Client: My target is a BolA family transcriptional regulator from Nitrospinota: MDTVEVIDKVLKEKISADYVEIIDDSHLHRGHKAAGGGGHYSIKVVSKQFENVDLINCMRMVYSALDDQINGQPKLIHALQIKAYTPSQWAEAH

My starting nanobody is: QVQLVETGGGLVQPGGSLRLSCTASGFTSDDSVEYWVRQAPGKGLEWLSEIFGDSGSISYADSVKGRFTISRDNAKNTLYLQMNSLQPDDTAVYFCAKMDLDEYDPNSATFYWGQGTQVTVSS

Predicted structure:
């Protein structure tokens, strides 16, 4: 089971993400995962559900959607860096 | 990189008290928000409390208001959760979390999450 595929699927299903970009950053955190497992990921996620939602609540939405991957067995995610965009914000930046 | 380590969990009887500690190591920003979050068996995440690093502003979920107190010791870089009047439905894994807000990108933040500490309230 590929962690990148799981993250992509979950965000598209639970927060209706139109676009998800995922980078595995585990190599930047002292090589392999420490005890407790899980990797380090950076994501960009675009969803209409972020409209009129402040950054903190956008982060909580993303984190809550991935709760099984962060807190589950096996633990798939140890640390998560998130950039969250509405479609309009994404179109203007890209 | 930033690491968060929770301690203070354990088994306690109904009506009892526990104090959880979360010690941060590594580089961290003063522009951050810190949290206590729990997950009971078979349930989703419940965001219990937050404290803002800049202002010291604090909020609580209704489920714990009046029973739980968040606090911070800046000298020790340690976040606390004092839990009083514990009941069986407070049984969960408790996590501390830290969100470092990006100074330059309003769409970006870095979220760090501890490994969790088990709290079990049972006679």
């Amino acid at each position: 089971m590929d962690t990148v595929e799981v993250i992509d699927k979950v965000l598209k299903e639970k927060i209706s993400a139109d676009y998800v970009e995922i980078i595995d950053d585990s190599h930047l955190h002292r090589g392999h995962k420490a005890a407790g497992g899980g990797g380090h990921y950076s994501i960009k996620v675009v969803s209409k559900q972020f409209e009129n939602v402040d950054l903190i609540n956008c982060m909580r939405m993303v984190y809550s959607a991935l709760d099984d991957q962060i807190n589950g067995q096996p633990k798939l995610i140890h640390a998560l860096q998130i950039k969250a965009y509405t479609p309009s914000q994404w179109a203007e930046a890209h | 990189q930033v690491q968060l380590v929770e301690t203070g969990g354990g088994l306690v009887q109904p009506g009892g008290s526990l104090r959880l500690s979360c010690t941060a190591s590594g580089f961290t920003s003063d522009d951050s928000v810190e949290y206590w979050v729990r997950q009971a068996p078979g349930k989703g995440l419940e965001w219990l409390s937050e404290i803002f690093g800049d202002s010291g502003s604090i909020s609580y979920a209704d489920s714990v208001k009046g029973r739980f107190t968040i606090s911070r010791d800046n000298a020790k870089n340690t976040l606390y959760l004092q839990m009083n009047s514990l009941q069986p439905d407070d049984t969960a894994v408790y996590f501390c979390a830290k969100m470092d807000l990006d100074e330059y990108d309003p769409n970006s933040a870095t979220f760090y999450w501890g490994q969790g500490t088990q709290v079990t309230v049972s006679s």

Where do they meet?

Consultant: Numbering runs sequentially along each chain, without an antibody scheme. The binder's CDR3 forms backbone hydrogen bonds with a target strand at Leu80, Ile82 and Ala84. Beside it, the target's helical Ile56, Met59 and Tyr63 offer a largely hydrophobic surface to the binder's loops and framework. All structures and binding effects here are computed estimates, untested by experiment.

Client: In the binder, Pro106 grazes target Leu55, while Ala109 rests on target Met59 and pairs backbones with Ile82. Is p.Pro106Ile + p.Ala109Arg predicted to bind more strongly?

Consultant: No, it is predicted to bind more weakly, and no reliable pose emerges. Arginine may be too large and charged for that spot, but neither substitution is isolated. The starting design remains the template, our best so far.

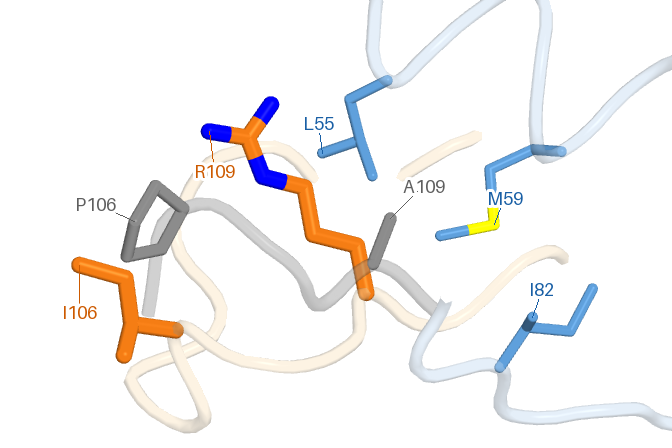
Binder p.Pro106Ile + p.Ala109Arg is laid onto the earlier pose, with old side chains gray, new ones orange, and target Leu55, Met59 and Ile82 blue. The close-ups each come from a single predicted structure, whose polar contacts are dashed; the text goes by what most predictions agree on, which may be fewer bonds.

Client: Binder Gly53, in CDR2, has no steady target contact. Before I order p.Gly53Val, is it expected to hurt binding?

Consultant: No, the prediction is essentially neutral, so the template stays. Valine finds no steady partner either, which probably explains it, although binder Trp47 loses its hydrogen bond to target Ser64.

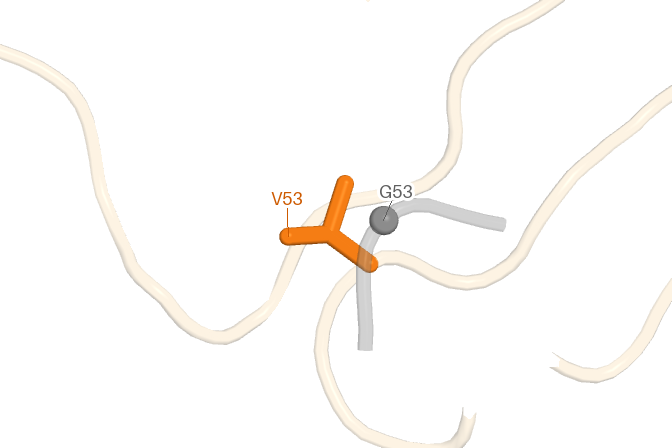
Binder p.Gly53Val is shown with no target residue near enough to draw.

Client: Binder Asn107 hydrogen-bonds twice to the target's Ala84 backbone and once to Gln89, and leans on Tyr85. How does p.Asn107Gln fare against the template?

Consultant: About equally in the predictions, and it is not kept. Glutamine retains target Tyr85 and Gln89 but loses both Ala84 bonds, while binder Thr110 leaves target Gln81. Those contacts may be dispensable here.

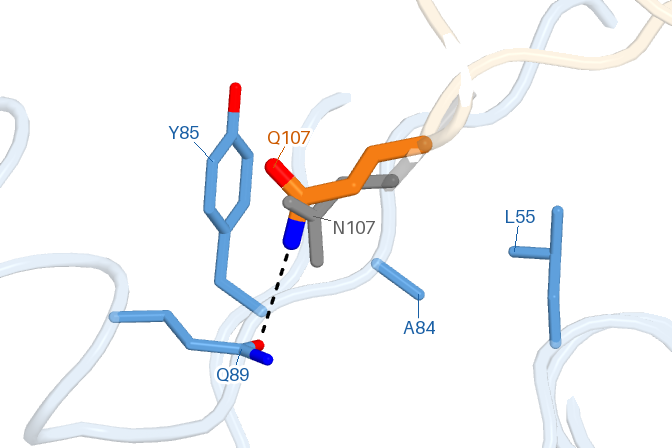
Binder p.Asn107Gln is shown with target Leu55, Ala84, Tyr85 and Gln89.

Client: Binder Leu101, in CDR3, only brushes target Leu55. Is the design improved by p.Leu101Ile?

Consultant: It appears not; predicted binding is about the same, so leucine stays. Isoleucine brushes the same residue, and rearranging a hydrophobic side chain probably matters little at so light a contact.

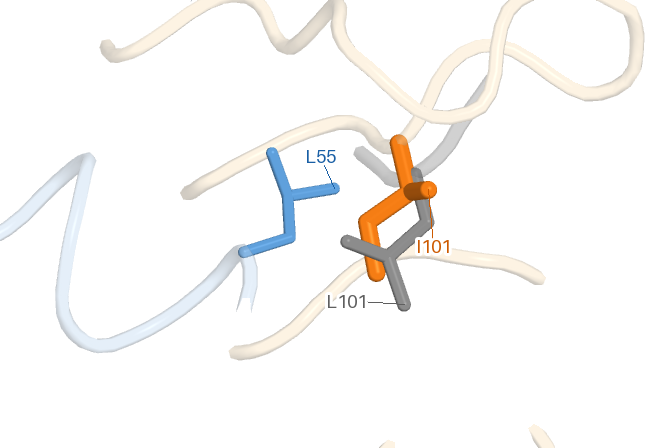
Binder p.Leu101Ile is shown beside target Leu55.

Client: Binder Tyr35, in CDR1, just reaches target Ile56, and Asn107 engages target Ala84, Tyr85 and Gln89. Is p.Tyr35Trp + p.Asn107Glu predicted to bind more strongly?

Consultant: No, modelled binding is weaker, with no dependable placement on the target. The larger ring or the new negative charge could be responsible; this round cannot separate them.

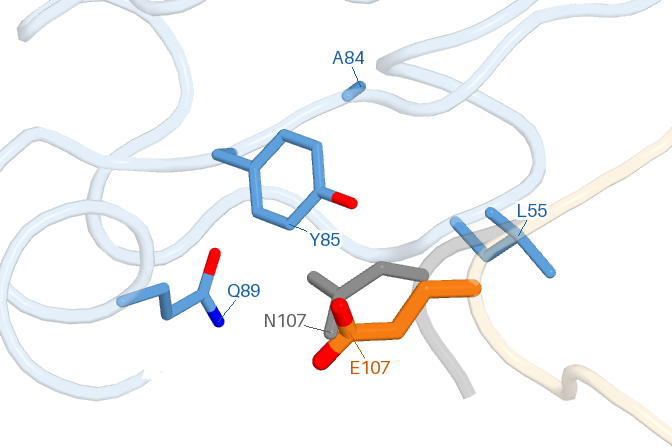
Binder p.Asn107Glu is shown with target Leu55, Ala84, Tyr85 and Gln89.

Client: Binder Thr110 lies against Gln81 on the target strand. Before I order p.Thr110Gln, is it expected to hurt?

Consultant: No, it is predicted to be essentially neutral, and threonine stays. Glutamine keeps that contact and hydrogen-bonds to the target's Leu80 backbone, while binder Gln39 loses its bond to target Asn71. Gain and loss may cancel.

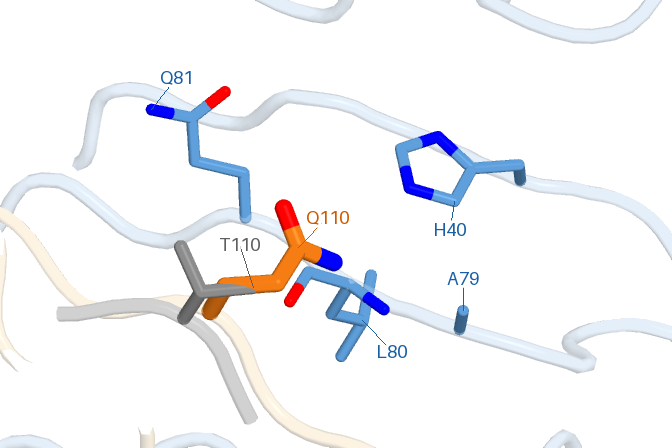
Binder p.Thr110Gln is shown with target His40, Ala79, Leu80 and Gln81.

Client: Binder Asp31, in CDR1, has no lasting contact, whereas Asn107 meets target Ala84, Tyr85 and Gln89. How does p.Asp31Asn + p.Asn107His fare?

Consultant: It fares better in the predictions and becomes the template. Asn31 also lacks a steady partner. His107 keeps both bonds to target Ala84 and lies against Tyr85 and Gln89, giving up the Gln89 hydrogen bond. Its flat ring may suit that surface, but the credit belongs to the pair.

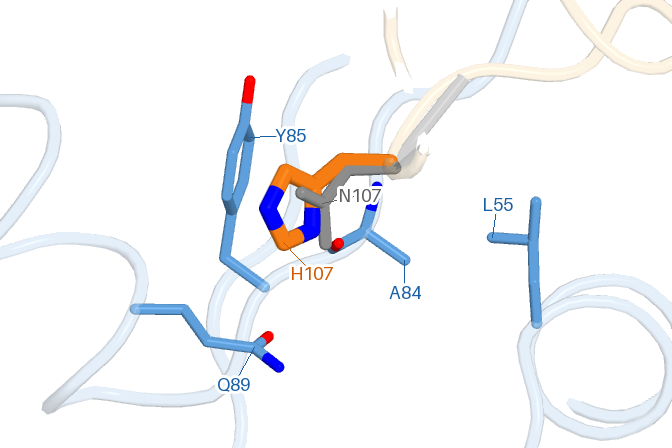
Binder p.Asn107His is shown with target Leu55, Ala84, Tyr85 and Gln89.

Client: Binder Ala109 meets target Met59 and Ile82, and Thr110 meets target Gln81. Is the design improved by p.Ala109Ile + p.Thr110Ser?

Consultant: It appears not; predicted binding worsens greatly, and the pose becomes uncertain. Both variants enlarging position 109 lose ground, suggesting little room between the target's helix and strand, though each carries a second substitution.

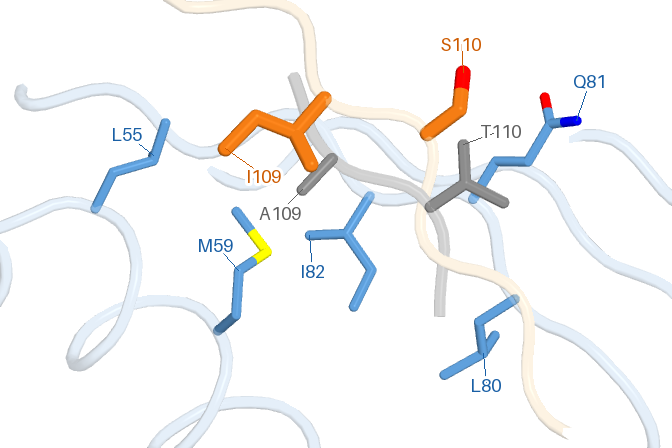
Binder p.Ala109Ile + p.Thr110Ser is shown with target Leu55, Met59, Leu80, Gln81 and Ile82.

Client: With binder Thr110 still against target Gln81, is p.Thr110Asn predicted to bind more strongly?

Consultant: No, it is predicted to bind more weakly. Asparagine keeps the contact, and the binder's Phe111 backbone gains a hydrogen bond to target Tyr63, so contacts don't explain it. Asparagine favors strand geometry less than threonine or glutamine does, which may matter here.

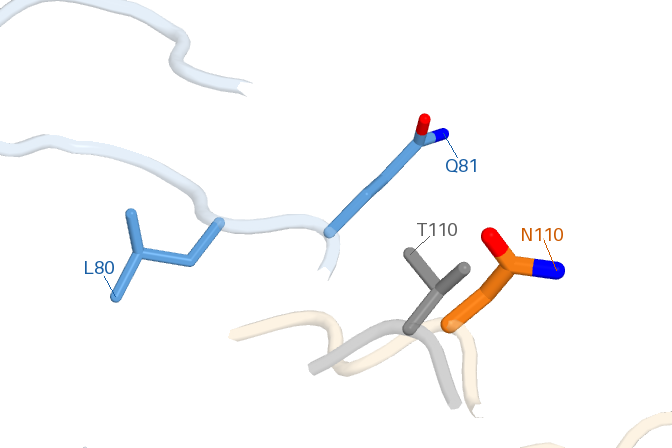
Binder p.Thr110Asn is shown with target Leu80 and Gln81.

Client: Binder Met99, in CDR3, touches target Ile56 and Met59. Before I order p.Met99Ile, is it expected to hurt?

Consultant: No, it actually helps predicted binding greatly and joins the template. Ile99 touches only target Met59, while binder Leu101 now settles against target Ile56. A shorter, less flexible side chain may help seat the loop on this hydrophobic patch.

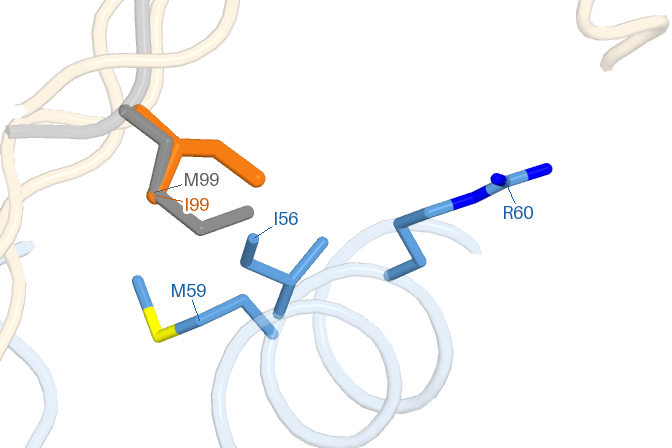
Binder p.Met99Ile is shown with target Ile56, Met59 and Arg60.

Client: Binder Ser108 rests against target Lys83. How does p.Ser108Tyr fare against the template?

Consultant: It fares worse in the predictions. Tyrosine keeps target Lys83 and adds packing and a hydrogen bond with Gln81. However, binder Gln3 loses its bond to the target's Lys33 backbone, and binder Tyr112 leaves target Ala79. Accommodating the ring may displace other parts of the binder.

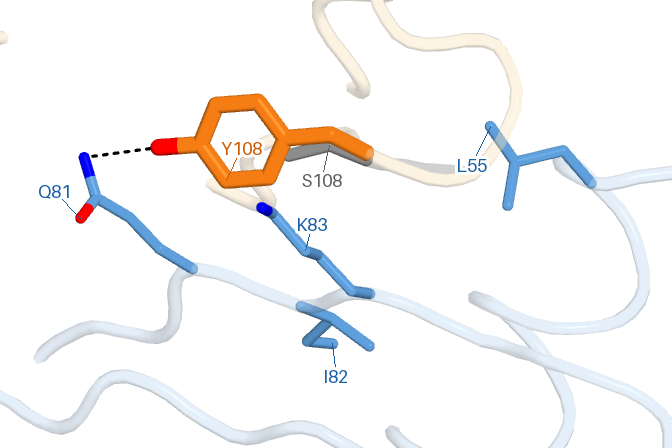
Binder p.Ser108Tyr is shown with target Leu55, Gln81, Ile82 and Lys83.

Client: Binder Phe111 contacts target Met59 and Tyr63 and pairs backbones with Leu80. Is the design improved by p.Phe111Ile?

Consultant: It appears so in the predictions, making this the template. Isoleucine keeps target Tyr63 and the Leu80 bond but drops Met59, and binder Gln3 loses its bond to target Lys33. The contacts don't explain the gain; perhaps a beta-branched residue suits the strand pairing better.

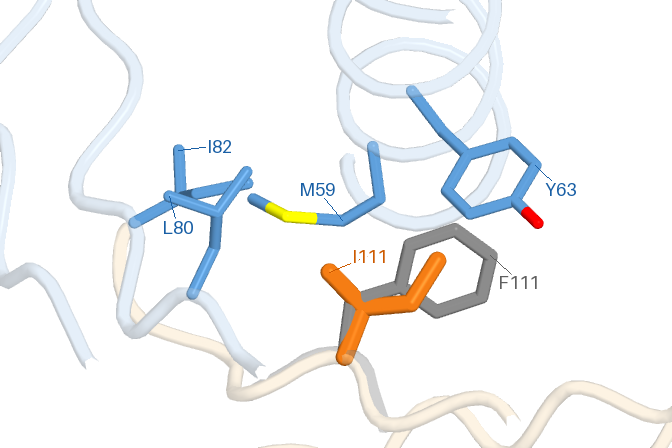
Binder p.Phe111Ile is shown with target Met59, Tyr63, Leu80 and Ile82.

Client: Binder Thr110 still touches target Gln81. On this template, is p.Thr110Asn predicted to bind more strongly?

Consultant: No, predicted binding is far weaker. Asparagine retains target Gln81, to which binder Ser108 gains a hydrogen bond, but binder Trp113 loses target His78 and Ala79. This again suggests that asparagine unsettles the paired stretch.

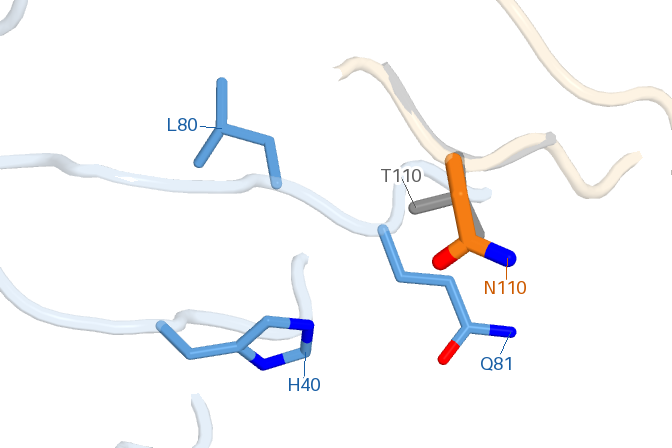
Binder p.Thr110Asn is shown with target His40, Leu80 and Gln81.

Client: Binder Ile99 sits against target Met59. Before I order the reversion p.Ile99Met, is it expected to hurt?

Consultant: Yes, predicted binding suffers. Methionine reaches target Met59 and Arg60, but binder Leu101 loses target Leu55. Isoleucine's advantage may lie in positioning that nearby leucine.

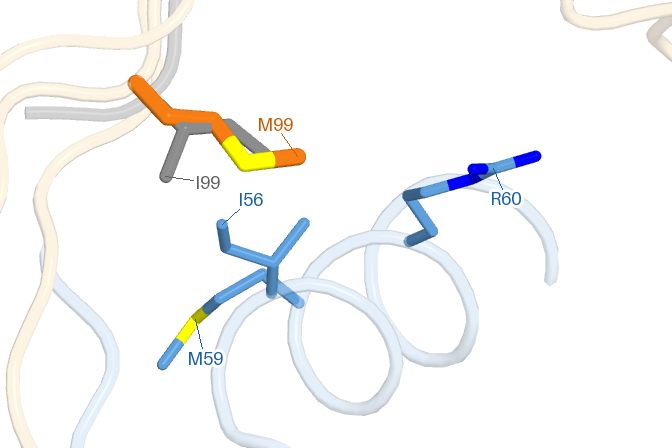
Binder p.Ile99Met is shown with target Ile56, Met59 and Arg60.

Client: Binder Val33, in CDR1, touches target Ile56, and Ile99 touches target Met59. How does p.Val33Ile + p.Ile99Met fare?

Consultant: Far worse in the predictions. Both new residues contact target Ile56, and Met99 retains target Met59. Yet binder Leu101 loses target Leu55 and Ile56, and binder Tyr35 loses target Arg60. Since the reversion alone costs less, Ile33 probably adds crowding in this combination.

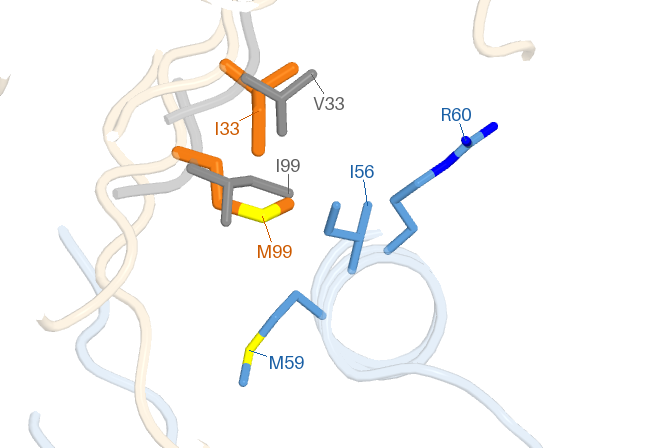
Binder p.Val33Ile + p.Ile99Met is shown with target Ile56, Met59 and Arg60.

Client: In the template, Leu101 lies across target Leu55 and Ile56. Is the binder improved by p.Leu101Tyr?

Consultant: It appears not; modelled binding worsens. Tyrosine keeps only target Ile56. Its rigid, polar-tipped ring probably fits this aliphatic pair less well.

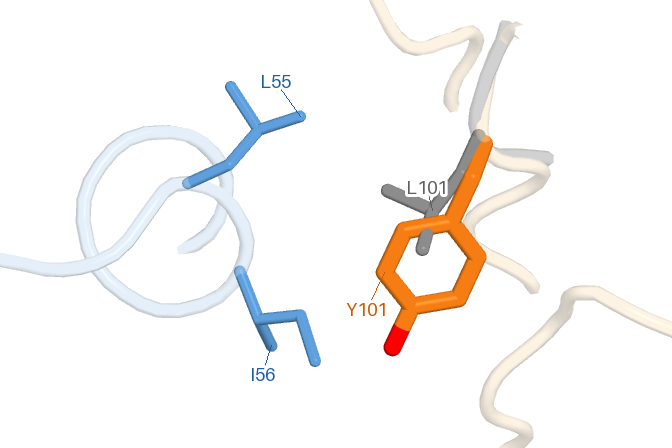
Binder p.Leu101Tyr is shown with target Leu55 and Ile56.

Client: Binder Val33 still meets target Ile56. Is p.Val33Trp predicted to bind more strongly?

Consultant: No, it is predicted to bind more weakly. Tryptophan keeps target Ile56, which binder Ile99 now touches too, so the contacts offer no clear cause. Excess bulk would fit both variants at position 33.

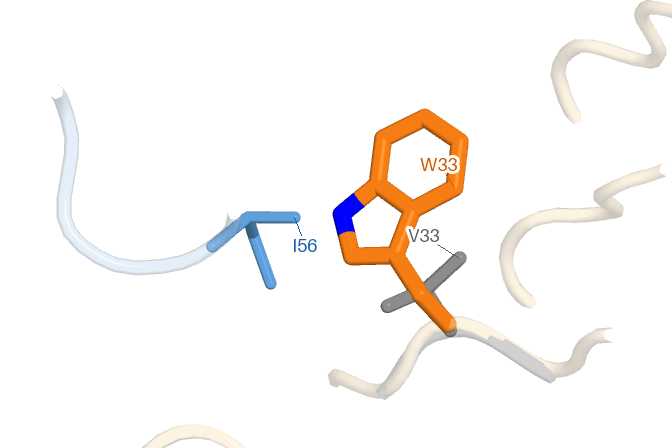
Binder p.Val33Trp is shown beside target Ile56.

Client: Which design is best overall?

Consultant: The one carrying p.Asp31Asn + p.Met99Ile + p.Asn107His + p.Phe111Ile. It is predicted to bind far better than the start, with moderate confidence in the modelled interface.

Its sequence is: QVQLVETGGGLVQPGGSLRLSCTASGFTSDNSVEYWVRQAPGKGLEWLSEIFGDSGSISYADSVKGRFTISRDNAKNTLYLQMNSLQPDDTAVYFCAKIDLDEYDPHSATIYWGQGTQVTVSS

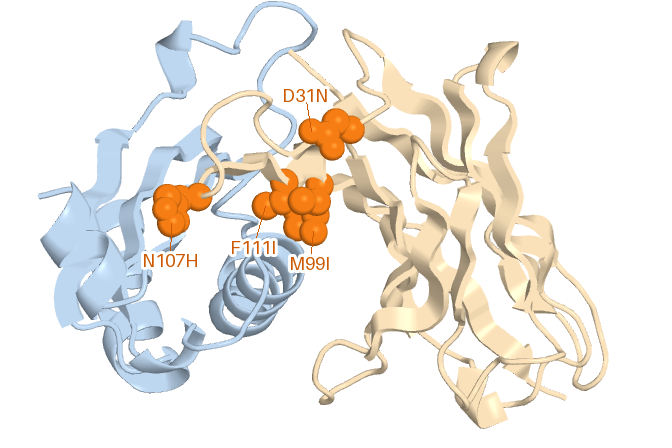
The whole final complex is shown with the target pale blue, the binder pale orange, and side chains differing from the start as orange spheres.

Client: What does this target want from a binder?

Consultant: The predictions favor a CDR3 that pairs with the target strand: binder His107, Ala109 and Ile111 against target Ala84, Ile82 and Leu80, respectively. In the binder, they favor a branched aliphatic residue at 111, threonine or glutamine at 110, and probably small residues at 108 and 109. Histidine at 107 is supported only together with Asn31.

Over the target's Leu55, Ile56 and Met59, they favor compact hydrophobic side chains: binder Val33, Leu101 and especially Ile99. Other binder positions carry contacts but are never varied: Asp105 forms a salt bridge with target Lys83, Phe52 meets target Ile56, and framework Leu45, Trp47 and Trp113 gather around target Tyr63.

The predictions disfavor asparagine at binder position 110, methionine at 99, and large aromatics at 33, 101 and 108. Bulk at 109 looks risky, though only paired substitutions support that. An extra local contact often comes with losses elsewhere, so judge each substitution across the whole interface.